# Mutating a minibinder against an Alteribacter adhesin

The target is an adhesin from Alteribacter, possibly a single domain of it.

Target sequence: MEITNEAKQFLQEMMTRKEVNTVRFFFAGMGCGSPQMGVRLEEAQPEDETMEINGVNVAIDPTIKGQSANVTLDFEEREGSRSIVLHGLDSCC

Starting binder, the first reference: GHHAVEVLVHIPEPGESPEAVRRRLRRQYRRLRRRLRRRRHRRLLRLARRMYREMMREIEENPNGNFSAWIKFFNVH

Every structure and binding effect described here is computed rather than measured.

## R50E

Problem: Arg50, in the binder's second helix, hydrogen-bonds to the backbone of target Ala28. R50E is predicted to impair recognition. True?

Solution: True, and the reference stays. The mutant cannot be placed reliably, but glutamate is shorter and presumably cannot replace arginine as a hydrogen-bond donor.

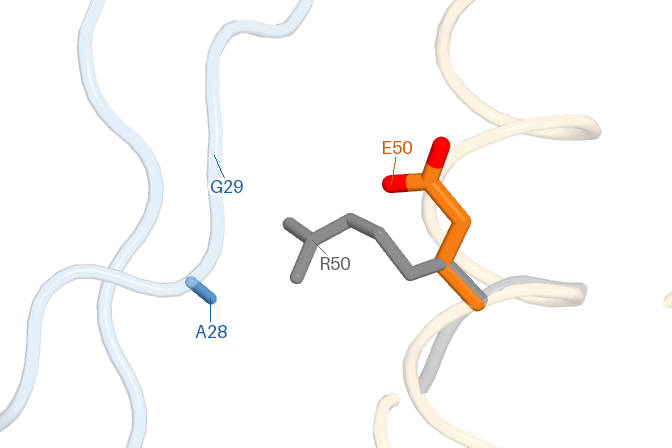
R50E, overlaid on the reference pose near target Ala28 and Gly29, with the old side chain gray, the new one orange and target residues blue. Throughout, dashed lines are the polar contacts of just the one model drawn; the description keeps to bonds found in a majority of the models.

## E13D/I71V/F74Y

Problem: Binder Glu13 forms a salt bridge with target Arg82. Binder Ile71 grazes target Phe26, Met37 and Gly38, and binder Phe74 grazes target Gln36. Would E13D/I71V/F74Y hurt predicted binding?

Solution: Yes, so all three are dropped. The pose is too uncertain to read, and no single mutation can be blamed.

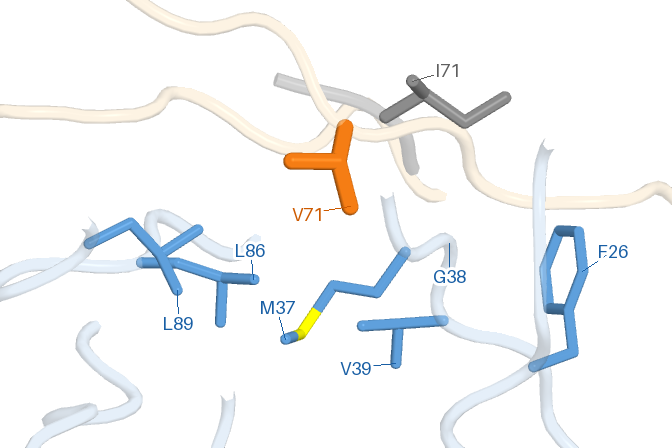
I71V near target Phe26, Met37, Gly38 and Val39.

## K72F

Problem: Lys72, on the binder's second strand, has no lasting target contact. What happens to predicted affinity with K72F?

Solution: It rises, and this design becomes the reference. Phe72 rests against target Phe26 and Ala28, although binder Met51 loses touch with the latter. A ring probably suits this nonpolar patch better than a charge.

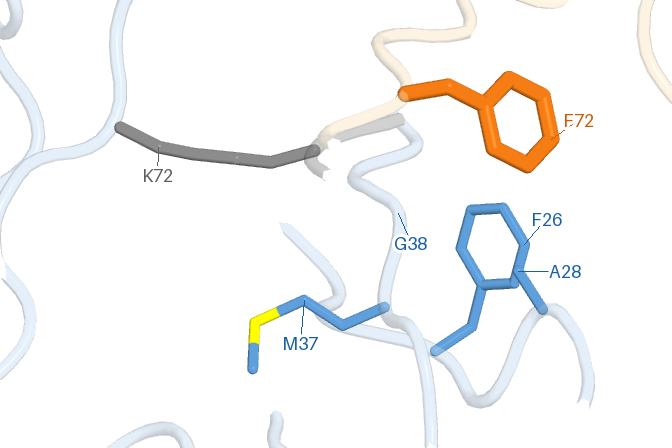
K72F near target Phe26 and Ala28, with the old binder overlaid on the new pose.

## E6P/I11F/I71V

Problem: Binder loop residues Glu6 and Ile11 touch, respectively, nothing steadily and target Met14. Binder Ile71 now meets target Ile84 and pairs backbones with target Val39. E6P/I11F/I71V is predicted to impair recognition. True?

Solution: Not true; predicted recognition improves, and all three enter the reference. Pro6 lies against target Ser83, Ile84 and Val85, Phe11 reaches target Met14, Lys18 and Leu41, and Val71 makes only light contact. Binder Ala4 also engages target Leu86 and Leu89. Added nonpolar contact may explain the gain, but this design cannot apportion credit.

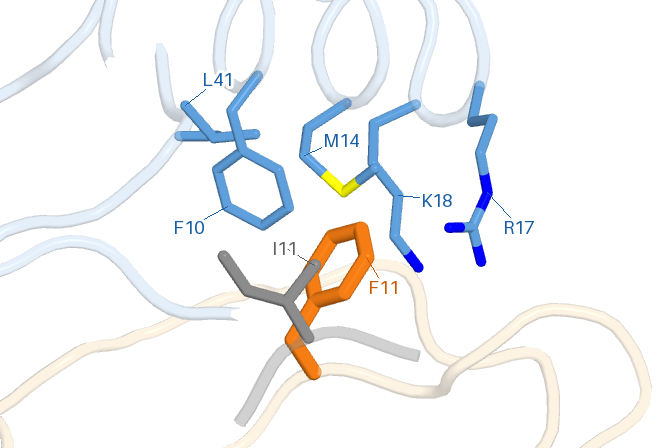
I11F among target Phe10, Met14, Lys18 and Leu41.

## F72K

Problem: Binder Phe72 now pairs backbones with target Met37 and nestles against target Val39, Ile84, Val85 and Leu86. Would the reversal F72K hurt binding?

Solution: Yes, it is predicted to hurt, so Phe72 stays. Lysine touches target Ala28 and hydrogen-bonds to the target's Met37 backbone, but leaves the hydrophobic cluster, which polar bonding apparently cannot replace.

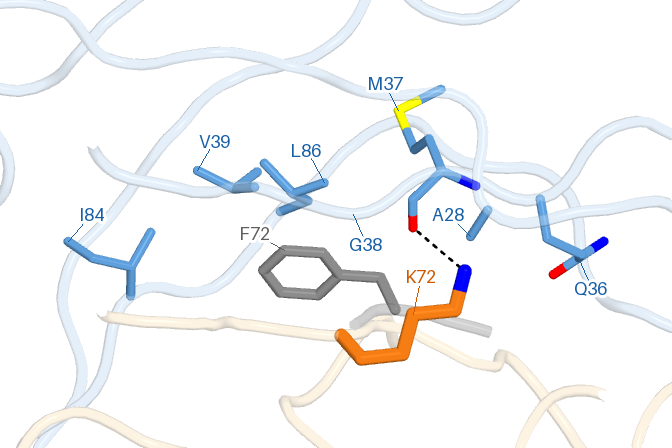
F72K near target Ala28, Met37, Val39, Ile84 and Leu86.

## P6A

Problem: Binder Pro6 lies along target residues Ser83 to Val85. What happens to predicted affinity with P6A?

Solution: It falls, and Pro6 is retained. Alanine finds no stable contact, and binder Ala4 stops packing against target Leu86. Proline probably supplies both contact surface and loop rigidity.

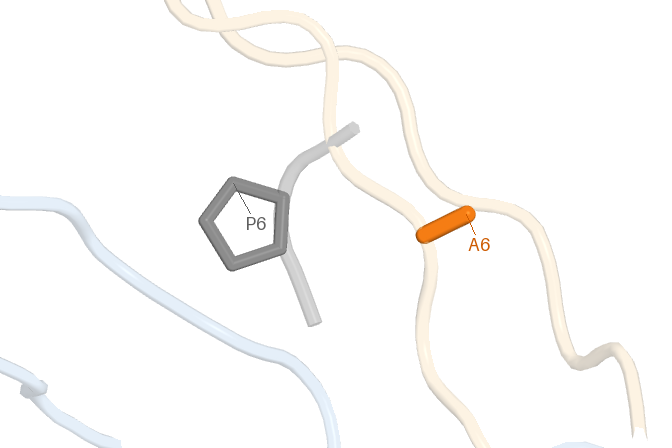
P6A, with the old binder overlaid on the new pose and no target residue near enough to draw.

## R50W

Problem: Binder Arg50 still hydrogen-bonds to the target's Ala28 backbone. R50W is predicted to impair recognition. True?

Solution: True, and by a large margin, so the reference stands. Tryptophan makes no lasting contact. Since glutamate also fares worse, the position seems to need arginine's long, flexible donor.

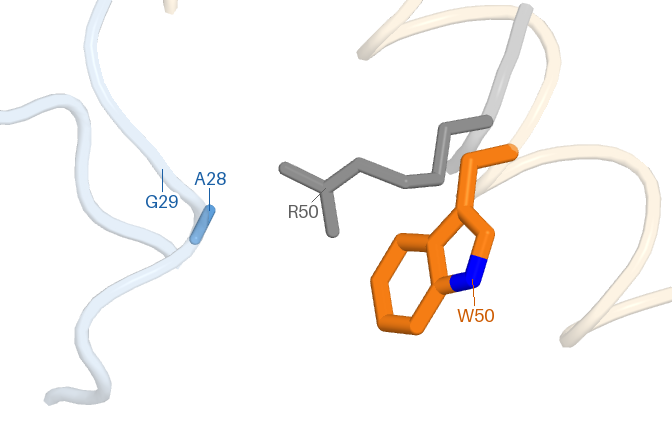
R50W beside target Ala28 and Gly29.

## L47F

Problem: Leu47, in the binder's second helix, sits against target Gly29 and Gln36. Would L47F hurt predicted binding?

Solution: Yes, and leucine stays. The ring keeps both contacts and adds target Ala28, but binder Ala4 loses its packing against target Leu86. The local contacts do not explain the decline; extra bulk may disturb the fit elsewhere.

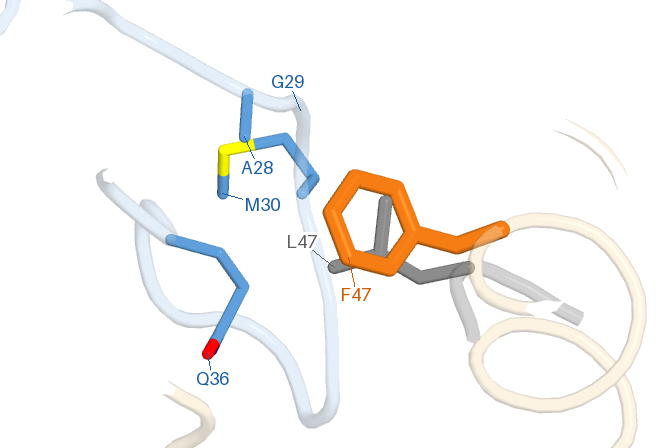
L47F beside target Ala28, Gly29 and Gln36.

## F72I

Problem: Binder Phe72 contacts target Met37, Val39 and Ile84 to Leu86. What happens to predicted affinity with F72I?

Solution: It falls, leaving the reference unchanged. Isoleucine touches target Phe26 and Ala28 instead, and the backbone bond to target Met37 passes to binder Phe73. Hydrophobicity alone seems insufficient without the ring's size and shape.

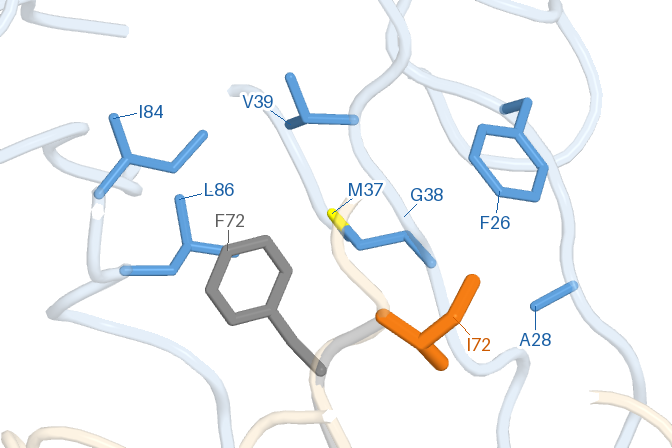
F72I near target Phe26, Ala28, Met37, Ile84 and Leu86.

## P14E/L47W/F72V

Problem: Binder Pro14 leans on target Arg17, binder Leu47 on target Gly29 and Gln36, and binder Phe72 on the hydrophobic cluster. P14E/L47W/F72V is predicted to impair recognition. True?

Solution: True, severely, and none is kept. Glu14 approaches the like-charged target Glu13, Trp47 contacts target Ala28 and Gly29, and Val72 has no steady partner. The binder's salt bridge to target Arg82 also disappears. Repulsion and lost packing are plausible causes, though neither is isolated.

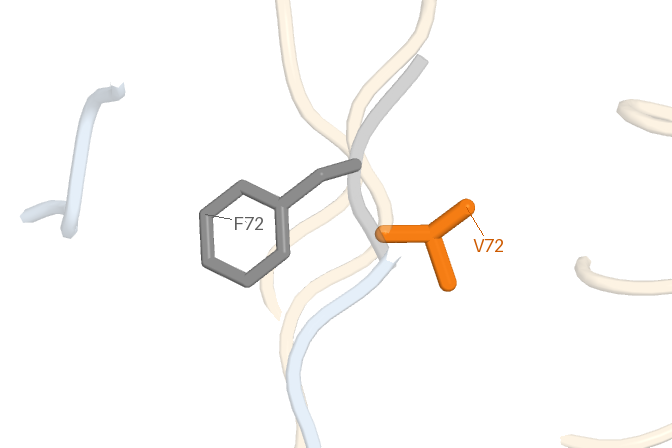
F72V, with the old binder overlaid on the new pose and no target residue within drawing range.

## F73Y

Problem: Binder loop residue Phe73 brushes target Gln36 and Leu89. Would F73Y hurt binding?

Solution: Yes, it is expected to hurt, and it is discarded. Tyrosine settles against target Leu86, while binder Ala4 loses packing with target Leu86 and Leu89, and binder Pro6 with target Val85. It may crowd the binder's N-terminal segment.

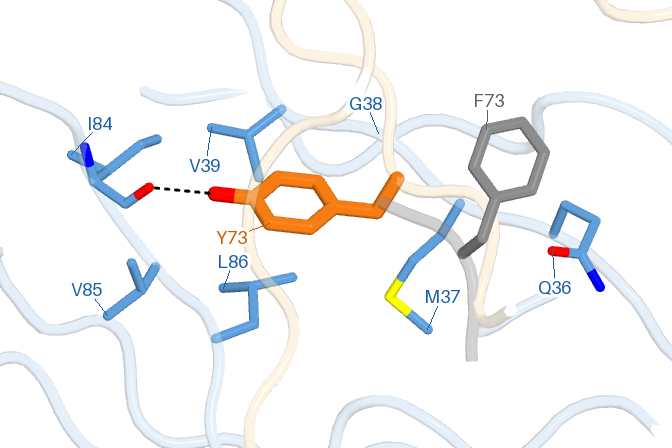
F73Y near target Gln36, Met37, Val85 and Leu86.

## E13K

Problem: Binder Glu13 pairs with the charge of target Arg82. What happens to predicted affinity with E13K?

Solution: It falls, so Glu13 remains. Lysine loses the salt bridge and only skims target Arg17. A positive charge is probably unwelcome near two arginines.

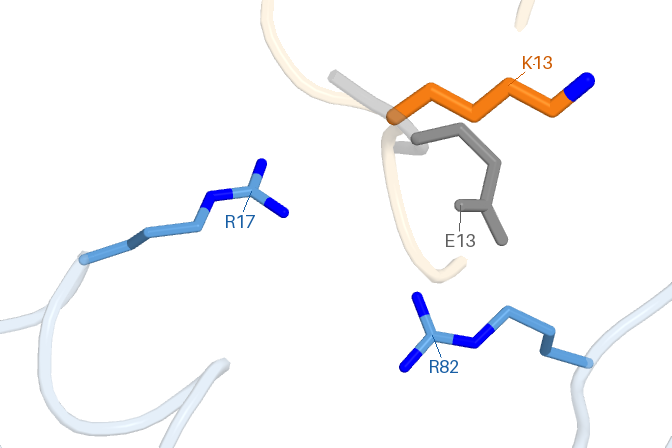
E13K with target Arg17 and Arg82.

## P14Y

Problem: Binder loop residue Pro14 rests on target Arg17. P14Y is predicted to impair recognition. True?

Solution: Not true; predicted recognition stays about steady, and the reference is kept. Tyrosine hardly reaches target Arg17, and binder Pro12 loses its hydrogen bond to that residue, suggesting these contacts contribute little.

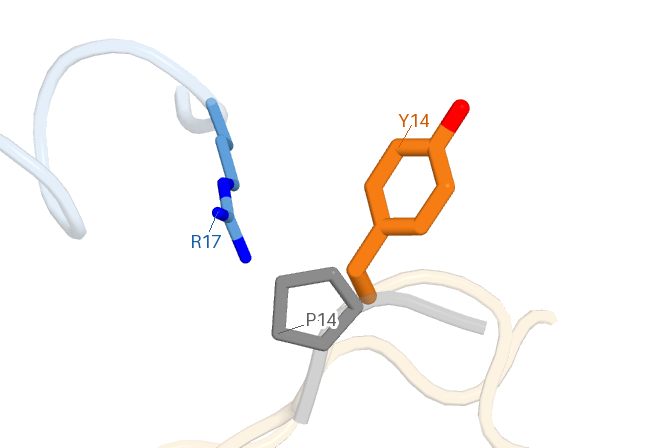
P14Y beside target Arg17.

## V76A

Problem: Val76, near the binder's C-terminus, presses against target Cys92. Would V76A hurt predicted binding?

Solution: No, it should help, and this design becomes the reference. Alanine only brushes target Cys32 and Ser34. Binder His3, Met51 and Phe74 gain contacts with target Val85, Phe26 and Gln67, respectively, while a few others lapse. A smaller side chain may let the tail settle, but the contacts give no clear explanation.

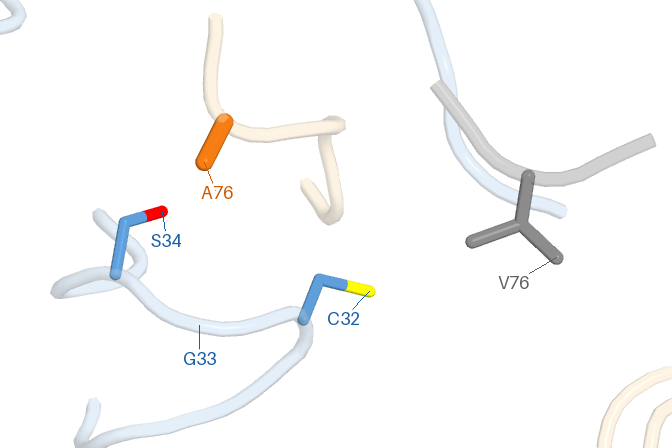
V76A near target Cys32, Gly33 and Ser34, with the old binder overlaid on the new pose.

## H41F/N66E/F67R

Problem: In the binder's loops, His41 grazes target Cys32, Asn66 hydrogen-bonds to target Lys18, and Phe67 grazes that lysine. What happens to predicted affinity with H41F/N66E/F67R?

Solution: It falls, and all three are set aside. Phe41 covers target Cys32 and Cys93, but Glu66 loses the hydrogen bond. Arg67 forms a salt bridge with target Glu42 while approaching target Arg40. The lost bond or that repulsion could be responsible.

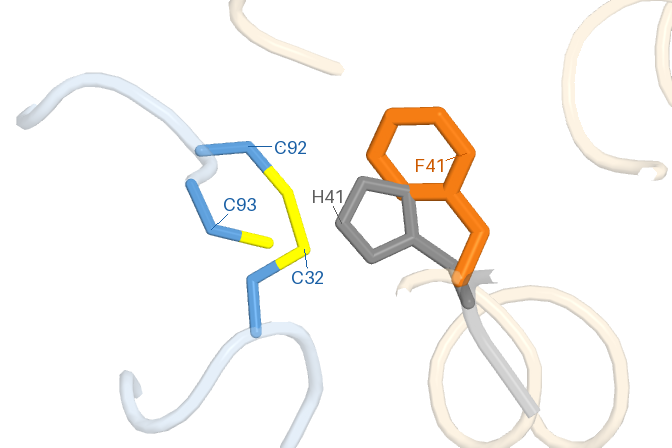
H41F beside target Cys32, Cys92 and Cys93.

## L44M

Problem: Leu44, in the binder's second helix, contacts target Gly31, Cys32 and Gln36. L44M is predicted to impair recognition. True?

Solution: True, so Leu44 stays. Methionine keeps those contacts and adds target Cys92, but binder Trp70 loses target Phe10, and binder Phe74 loses packing with target Gln36 and Gln67. Leucine's branched shape may seat the binder better.

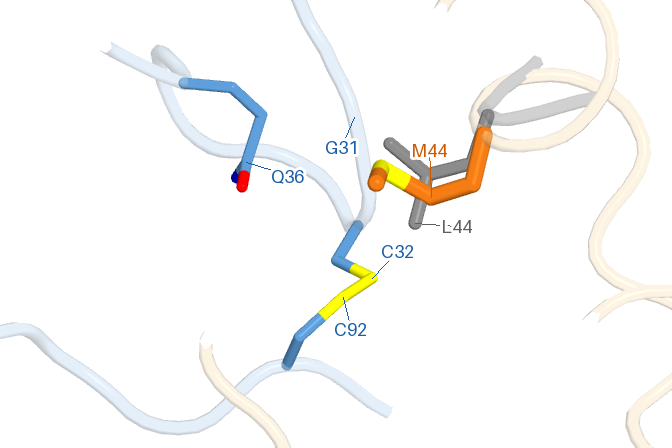
L44M among target Gly31, Cys32, Gln36 and Cys92.

## H10A

Problem: His10, on the binder's first strand, makes no persistent target contact. Would H10A hurt predicted binding?

Solution: No, it should actually help, and it joins the reference. Alanine makes no persistent contact either, so the contacts leave the gain unexplained.

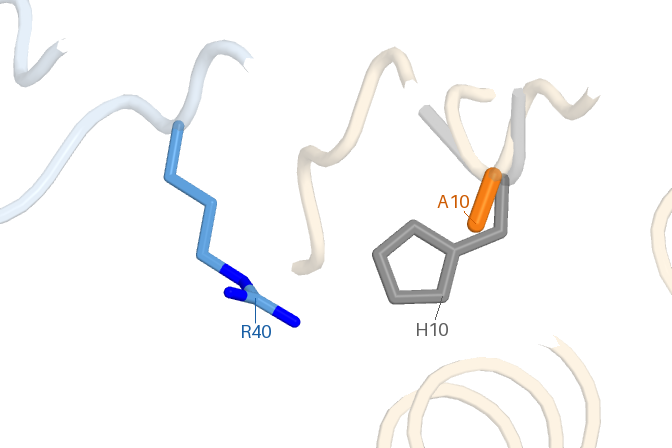
H10A with target Arg40.

## V71Y

Problem: Val71, on the binder's second strand, lightly touches target Phe26, Met37 and Gly38. What happens to predicted affinity with V71Y?

Solution: It falls sharply, and the reference stands. The pose shifts, with tyrosine meeting target Met14 and Ile84 and pairing backbones with target Val39. Binder Arg35 and Leu36 lose contacts with target Cys93. The ring is probably too large for the original arrangement.

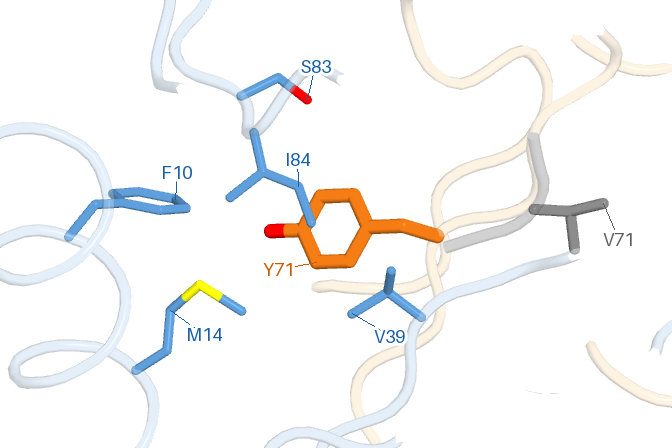
V71Y near target Met14, Val39 and Ile84, with the old binder overlaid on the new pose.

## What the target wants

The best design carries E6P/H10A/I11F/I71V/K72F/V76A. Its predicted binding is far better than the starting binder's, and its interface is modelled with confidence.

Final sequence: GHHAVPVLVAFPEPGESPEAVRRRLRRQYRRLRRRLRRRRHRRLLRLARRMYREMMREIEENPNGNFSAWVFFFNAH

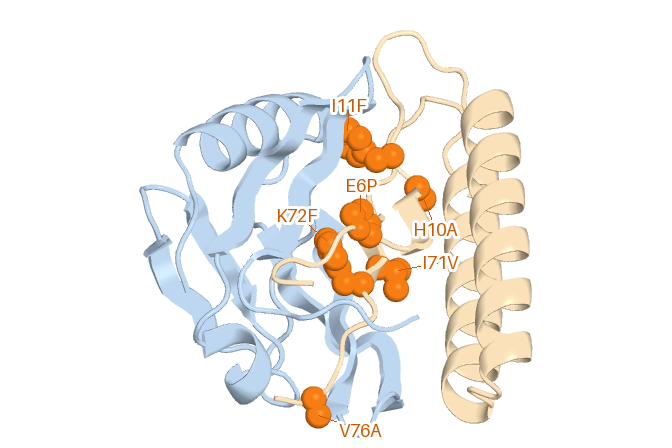
The final complex, with the target pale blue, the binder pale orange and side chains that differ from the start as orange spheres.

The predictions favor a binder strand that pairs with the target's backbone and presents aromatic rings to its hydrophobic residues. Binder Trp70 bonds to target Val39 and covers target Phe10, Leu41 and Ile84. Binder Phe72 bonds to target Met37 and covers target Ile84 and Leu86, outperforming lysine and isoleucine. Binder Phe73 and Phe74 extend the interface over target Gln36.

On the binder's second helix, the predictions favor Arg50 as a donor to the target's Ala28 backbone, with leucines at 44 and 47. Elsewhere in the binder they favor proline at 6, an acidic residue over lysine at 13, and alanine at 10 and 76, although these do not form firm contacts in the final model. That model also places binder Glu58 against target Arg40, and binder Arg35 and Arg39 against target Cys93, but these positions are untested.

The predictions argue against bulky rings at binder positions 47, 50 and 71, tyrosine at 73, and losing the ring at 72. An added contact is not enough by itself, since several mutations gain one locally while loosening the interface elsewhere.